Side-chain recognition between a minibinder and a STAS-like domain

A phenylalanine on a surface loop was the most distinctive residue of the site on this target, a STAS-like domain-containing protein from Actinomycetes. Small and polar residues surrounded it, with arginines to one side and a glutamate to the other. Every structure and effect described here came from computer modelling, and none was measured.

Target sequence: MEPILFDVVQLGQFPATRSRGREGRDRLEDKLVGKQRIDLTIDFTGVNAMTISFADEFLGKFLSTFDTEKFEATVKLAGLNAENFEAVEICLERRDTPAAVVNPDGSLTLVGDRILADTFAAIPQGKEFKANDVADALDLSAQNANNRLKRLATAGALRKTRSSAPSRGGKEFVYTVVTADVPDGQGLVDS

Starting binder sequence: SRAEELRELFRFARYVATRDKEIGERYERAMAEILELLEEEGFSEENKDEIYNRAVEIVDRYVGL

Structure prediction before any mutation:
Amino acid sequence: MEPILFDVVQLGQFPATRSRGREGRDRLEDKLVGKQRIDLTIDFTGVNAMTISFADEFLGKFLSTFDTEKFEATVKLAGLNAENFEAVEICLERRDTPAAVVNPDGSLTLVGDRILADTFAAIPQGKEFKANDVADALDLSAQNANNRLKRLATAGALRKTRSSAPSRGGKEFVYTVVTADVPDGQGLVDS
Amino acid sequence: SRAEELRELFRFARYVATRDKEIGERYERAMAEILELLEEEGFSEENKDEIYNRAVEIVDRYVGL
Repeated sequence: MEPILFDVVQLGQFPATRSRGREGRDRLEDKLVGKQRIDLTIDFTGVNAMTISFADEFLGKFLSTFDTEKFEATVKLAGLNAENFEAVEICLERRDTPAAVVNPDGSLTLVGDRILADTFAAIPQGKEFKANDVADALDLSAQNANNRLKRLATAGALRKTRSSAPSRGGKEFVYTVVTADVPDGQGLVDS
Repeated sequence: SRAEELRELFRFARYVATRDKEIGERYERAMAEILELLEEEGFSEENKDEIYNRAVEIVDRYVGL
């Protein structure tokens, strides 16, 4: 997977307007042109505060329209202070658009949907798993577990791969949680 | 709405002034010019998008990126 880092602070320490949000979303989309099999990190480090309008136009609209399946992408948000985390929560809940967030301690949480957040919290990081493992762990039907994992993969919170040796005929997918690793910005800041 | 976005912008400018004096002062100067724009042109359904776009230009001029 190719790591891609978008530094939101290029849009300002206090971005406020939908115009600034749209400019940021355009820059992010341009960075993805022609890419596949990517791990996208949207890094809010250095953004001191932002309006809900900026967060929605930049992030809400991007996440609700980004085709993770086409790009074979994972997506995570990073560098959110507590106030900006709240702004993101509001925007994503309003759009019913879940997203993975890297916490300051390096753990991952999912925002934007409470059921998916609870499901995501039950999945061990750094470990391959199948829908049946989640169904067993949470006492869900196989269909319910598959539906939740499909939504998490669409959000970019899981990477999905096809099993090379299906045990019972038909296709069986193997999942991993999006990496919590945030790319080092040293190589990106050298102009 | 554009009216709600303008109110949010004024509220945010006051908040920024509590966090950063230099950037906060730039926002406050931008808000003062936007208030002059609103007094001169009004704010209606017919001109709301034009007024908002001009307000954004004012913010960009004082605050930058």

The binder, 65 residues in three helices, met that phenylalanine, target F14, with its first two helices, while its third lay by target T17 and R20. Each variant was made from the best design so far, called the incumbent, and compared with it.

Variant 1. F12N changed a residue of the binder's first helix whose ring had rested against target F14, A16, A49, M50 and T51. With this mutation, the binder was predicted to hold the target more loosely. N12 made no lasting contact, and the binder adopted a different pose. A small polar amide probably could not replace a broad nonpolar face.

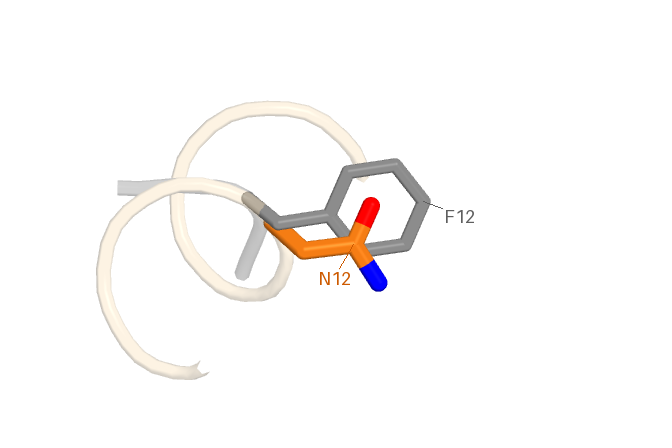
F12N, with the old binder laid onto the new pose and no target residue near enough to draw; close-ups show old side chains in gray, new ones in orange and target residues in blue. Only one of the repeated predictions is pictured each time, with dashes for its possible hydrogen bonds; a bond that most other predictions lack is treated as absent in the text.

Variant 2. E8D and Y15F both altered the first helix. Binder E8 had lain against target T51 and hydrogen-bonded to S53 and the backbone of I52 and S53, while Y15 had touched target A49 and hydrogen-bonded to E83. Against the incumbent, the pair lowered predicted affinity sharply. D8 had no steady partner, and F15 kept only A49. The shorter acid probably fell short of the backbone, and phenylalanine had no hydroxyl for E83, but the two losses could not be weighed separately.

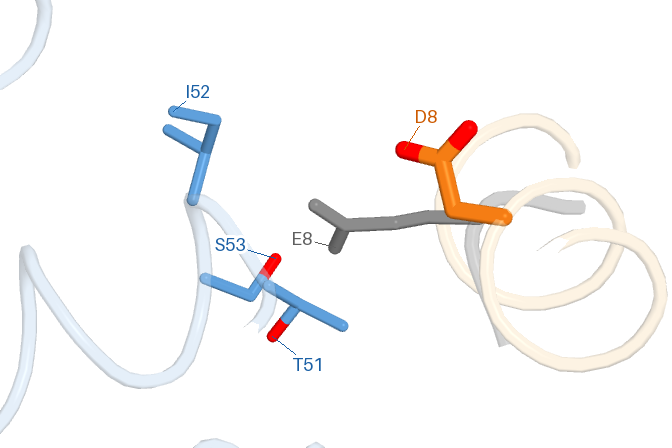
E8D beside target T51, I52 and S53.

Variant 3. F12L put an aliphatic side chain in place of the binder ring that spanned target F14, A16 and A49 to T51. Predicted binding was greatly weakened relative to the incumbent. No reliable pose emerged, which suggested that hydrophobicity alone was insufficient and that the ring's size and flat shape mattered.

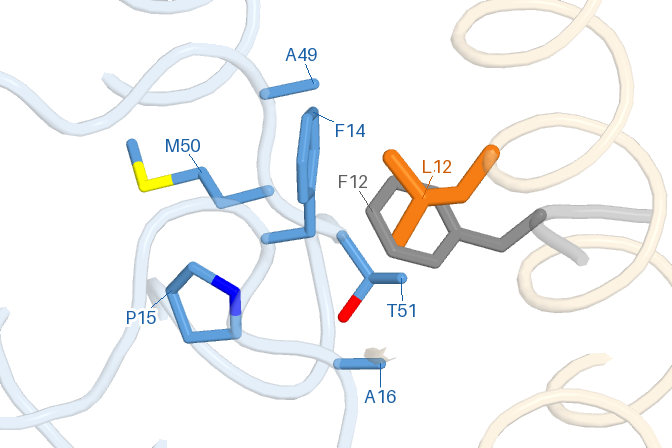
L12 of the F12L variant with target F14, P15, A16, A49, M50 and T51.

Variant 4. L65A shortened the binder's C-terminal residue, which had leaned on target R20. Built from the incumbent, this variant was the stronger predicted binder and took its place. A65 only grazed R20. The contacts did not explain the gain, though a bulky nonpolar group may have been a poor neighbour for the charged arginine.

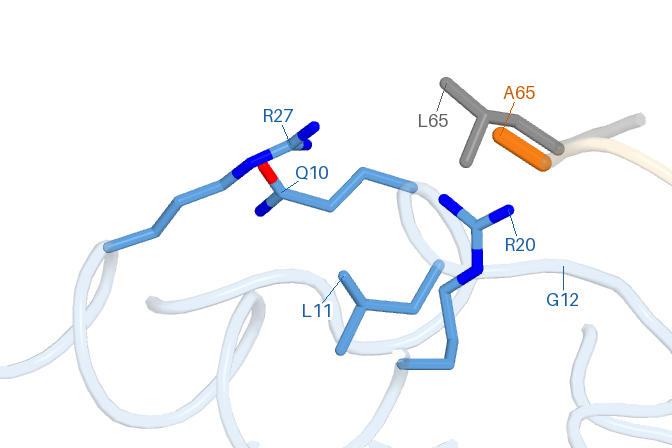
L65A near target Q10, L11, G12, R20 and R27.

Variant 5. A65R placed a long, basic side chain where the binder's alanine had just brushed target R20. The mutation appeared to leave predicted affinity lower, and A65 stayed. R65 also made only glancing contact with R20, so it may have brought like charge near that residue without any compensating interaction.

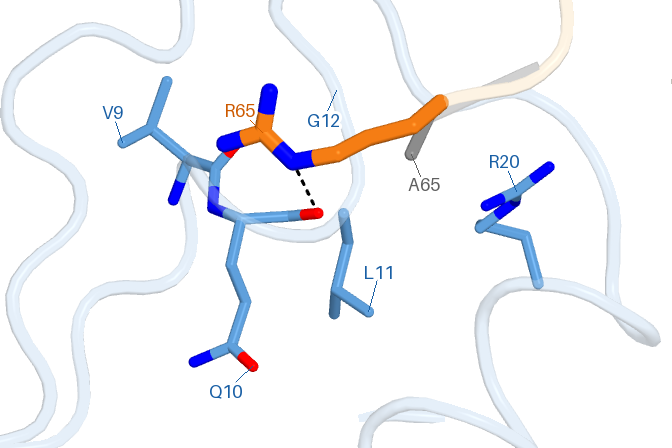
A65R near target V9, Q10, L11, G12 and R20.

Variant 6. D60M and A65G changed the binder's two contacts with target R20, a salt bridge from the third helix and a light touch from the terminus. With both in place, the binder was expected to bind far more loosely. The complex could not be modelled with confidence. Methionine could not form the salt bridge, a plausible cause, although a contribution from the flexible glycine was not excluded.

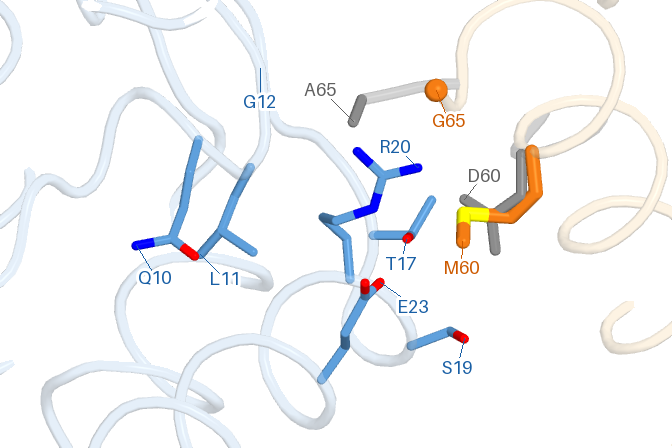
D60M and A65G with target residues including T17, S19 and R20.

Variant 7. Y15H replaced the binder tyrosine that touched target A49 and hydrogen-bonded to E83, and E28L replaced a second-helix residue with no regular target contact. With the incumbent as the baseline, the pair raised predicted affinity, and both mutations were carried forward. H15 gave up A49 but lay against E83 and kept a hydrogen bond to it, while L28 remained off the interface. The compact imidazole may have suited the carboxylate, or leucine may have steadied the helix; neither was tested alone.

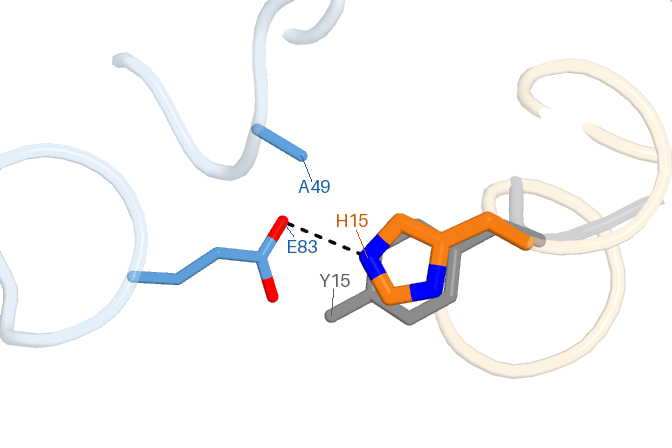
Y15H with target A49 and E83.

Variant 8. E8R reversed the charge of the binder residue bonded to target I52 and S53. R19Y replaced a first-helix arginine that lay on target F14, hydrogen-bonded to N48 and formed a salt bridge with E83. Computed binding was much weakened relative to the incumbent. The variant found no dependable pose. An arginine side chain could not accept hydrogen bonds from backbone amides, and tyrosine offered E83 no charge, so either mutation might have been responsible.

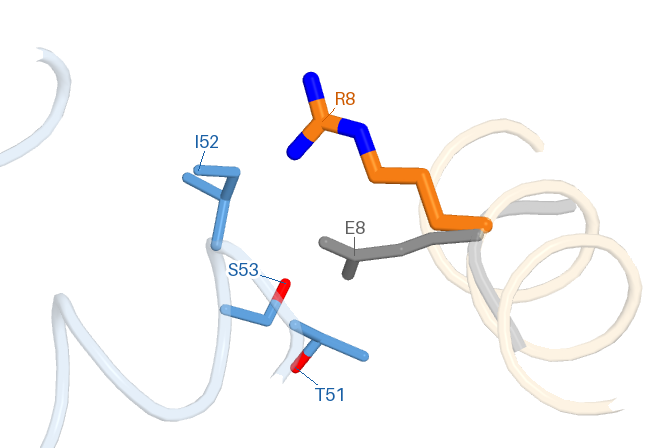
E8R with target T51, I52 and S53, the variant laid onto the earlier design's pose.

Variant 9. D60E added a methylene to the binder acid that paired with target R20. Derived from the incumbent, this variant was predicted to be neither appreciably stronger nor weaker, and D60 was retained. E60 preserved the salt bridge, presumably because the flexible arginine could accommodate either length.

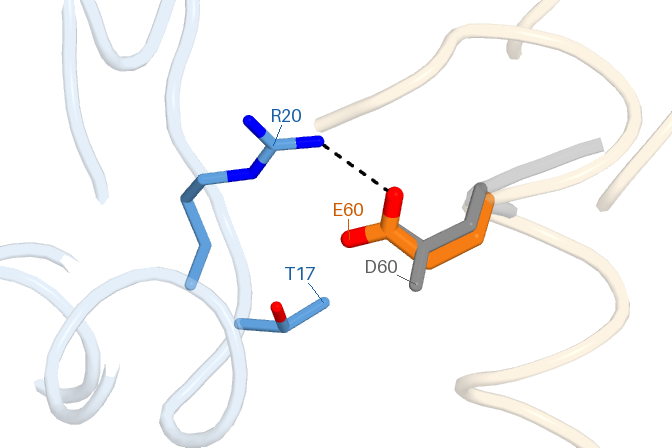
D60E with target T17 and R20.

Variant 10. E8F and R19A substituted nonpolar residues for the binder glutamate at target T51 to S53 and the arginine at target F14, N48 and E83. Together they seemed to leave predicted affinity far lower. No trustworthy pose was obtained. Neither new side chain could hydrogen-bond or pair with a charge, which probably left both polar patches unsatisfied, though the share of each was unknown.

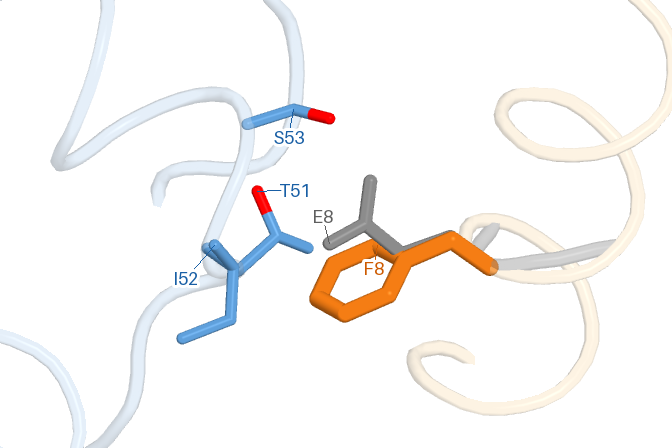
E8F with target T51, I52 and S53, the variant laid onto the earlier design's pose.

Variant 11. F12W enlarged the binder ring lying among target F14, A16 and A49 to T51, and I23L moved the branch point of a second-helix residue that touched F14. Once these mutations were made, the modelled binder held the target much more loosely. Its placement was too uncertain to assign contacts. The indole may have been too large for the space, but altered packing at position 23 could also have contributed.

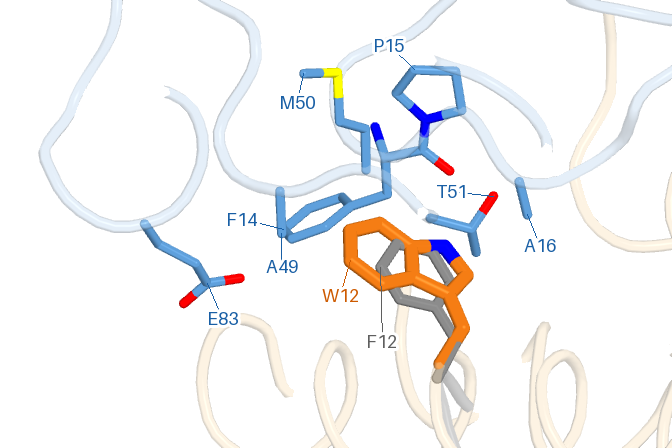
F12W with target residues including F14, A16, A49, M50 and T51, the variant laid onto the earlier design's pose.

Variant 12. L9R changed a first-helix leucine that rested on target A16, and V56A trimmed a third-helix valine that rested on target T17. Relative to the incumbent, the pair lowered computed affinity by a wide margin. Both R9 and A56 touched T17, and binder E5 gained contact with target R18, but position 9 no longer covered A16. Lost nonpolar packing, or a positive charge brought near the target's arginines, may have been the cost; the mutations were not separated.

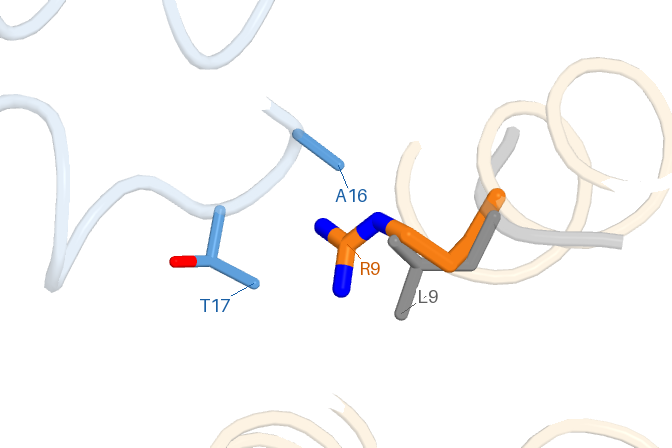
L9R with target A16 and T17.

Variant 13. F12Y added a hydroxyl to the binder ring that contacted target F14, A16, A49, M50 and T51. Predicted binding was markedly weakened relative to the incumbent. Yet Y12 kept those contacts and added hydrogen bonds to the backbone of target F14, P15, A49 and M50. The contacts alone did not account for the result. Burying a hydroxyl in a snug space may have cost more than the new bonds returned.

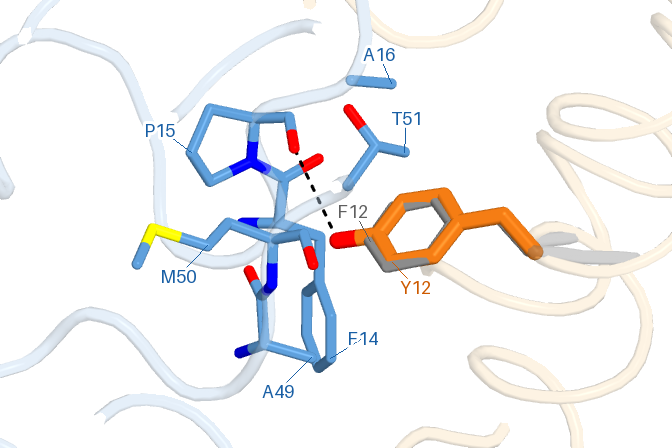
F12Y with target F14, P15, A16, A49, M50 and T51.

Variant 14. R19K exchanged the binder's basic residue at target F14, N48 and E83, and V56N put an amide in place of the valine on target T17. Made from the incumbent, this variant was the stronger binder in the prediction, and both mutations were kept. K19 preserved the arginine's interactions, while N56 still touched T17 and added hydrogen bonds to the backbone of target R18 and S19. Elsewhere, binder Y52 met R18, D60 hydrogen-bonded to T17, and R2 came near the like-charged R18. The new backbone bonds offered a likely explanation, though lysine may have shared in the gain.

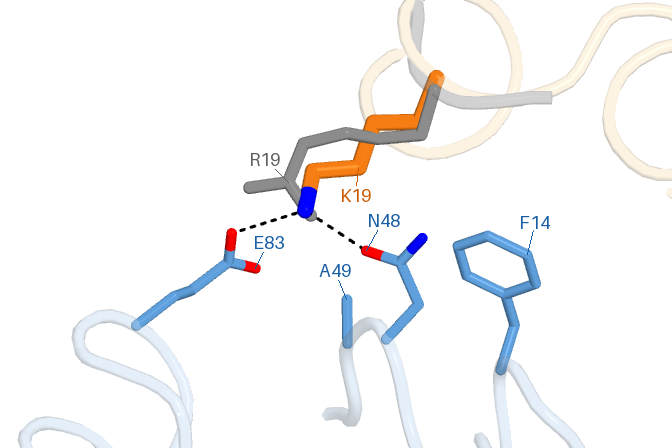
R19K with target F14, N48, A49 and E83.

Variant 15. Y27F removed the hydroxyl from a second-helix residue that hydrogen-bonded to the backbone of target F14 and touched A16. N56E made an acid of the binder amide at target T17, R18 and S19. The pair appeared to leave predicted affinity about where it was, and the incumbent stood. F27 lost the hydrogen bond but lay against F14 and A16, while E56 kept the backbone bonds and also touched R18. Binder Y52 lost its contact with R18, and D60 a hydrogen bond to target S19. Either both mutations were tolerated or their effects cancelled.

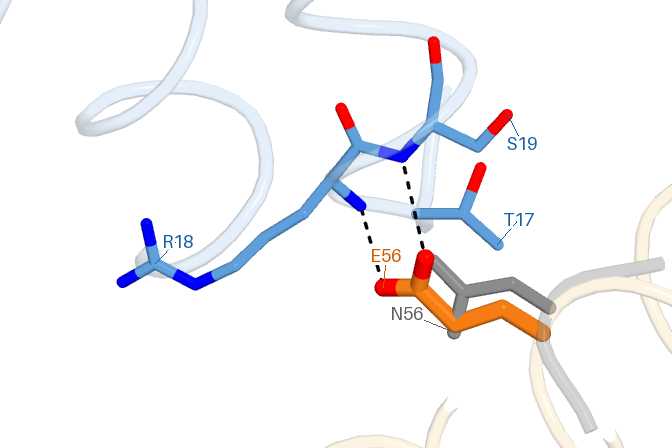
N56E with target T17, R18 and S19.

The best design was variant 14, carrying Y15H, R19K, E28L, V56N and L65A. Its interface was modelled with confidence, and it was predicted to bind far better than the starting design.

Final binder sequence: SRAEELRELFRFARHVATKDKEIGERYLRAMAEILELLEEEGFSEENKDEIYNRANEIVDRYVGA

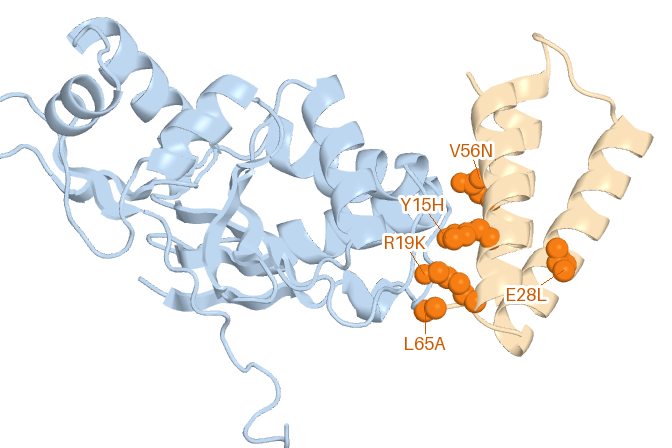
The final complex, with the target in pale blue, the binder in pale orange and side chains that differ from the start as orange spheres.

The predictions favored a nonpolar centre with well-matched polar edges. At the centre, binder position 12 called for phenylalanine: asparagine, leucine and tyrosine each fared worse, as did tryptophan alongside I23L. Binder L9, V16, I23 and an aromatic ring at 27 completed the packing around target F14 and A16.

At one edge, the favored designs kept glutamate at binder position 8 for the backbone of target I52 and S53. They also offered target E83 a hydrogen-bonding ring at 15 and a basic residue at 19. Variants that gave up these groups fared much worse, although always with two mutations at once.

At the other edge, the predictions favored an acid of either length at binder position 60 for target R20, a hydrogen-bond acceptor at 56 for the backbone of target R18 and S19, and alanine at 65. They argued against resizing the central ring or making it polar, stripping the edges of their polar groups, and placing arginine at 65 or, on less direct evidence, at 8 or 9.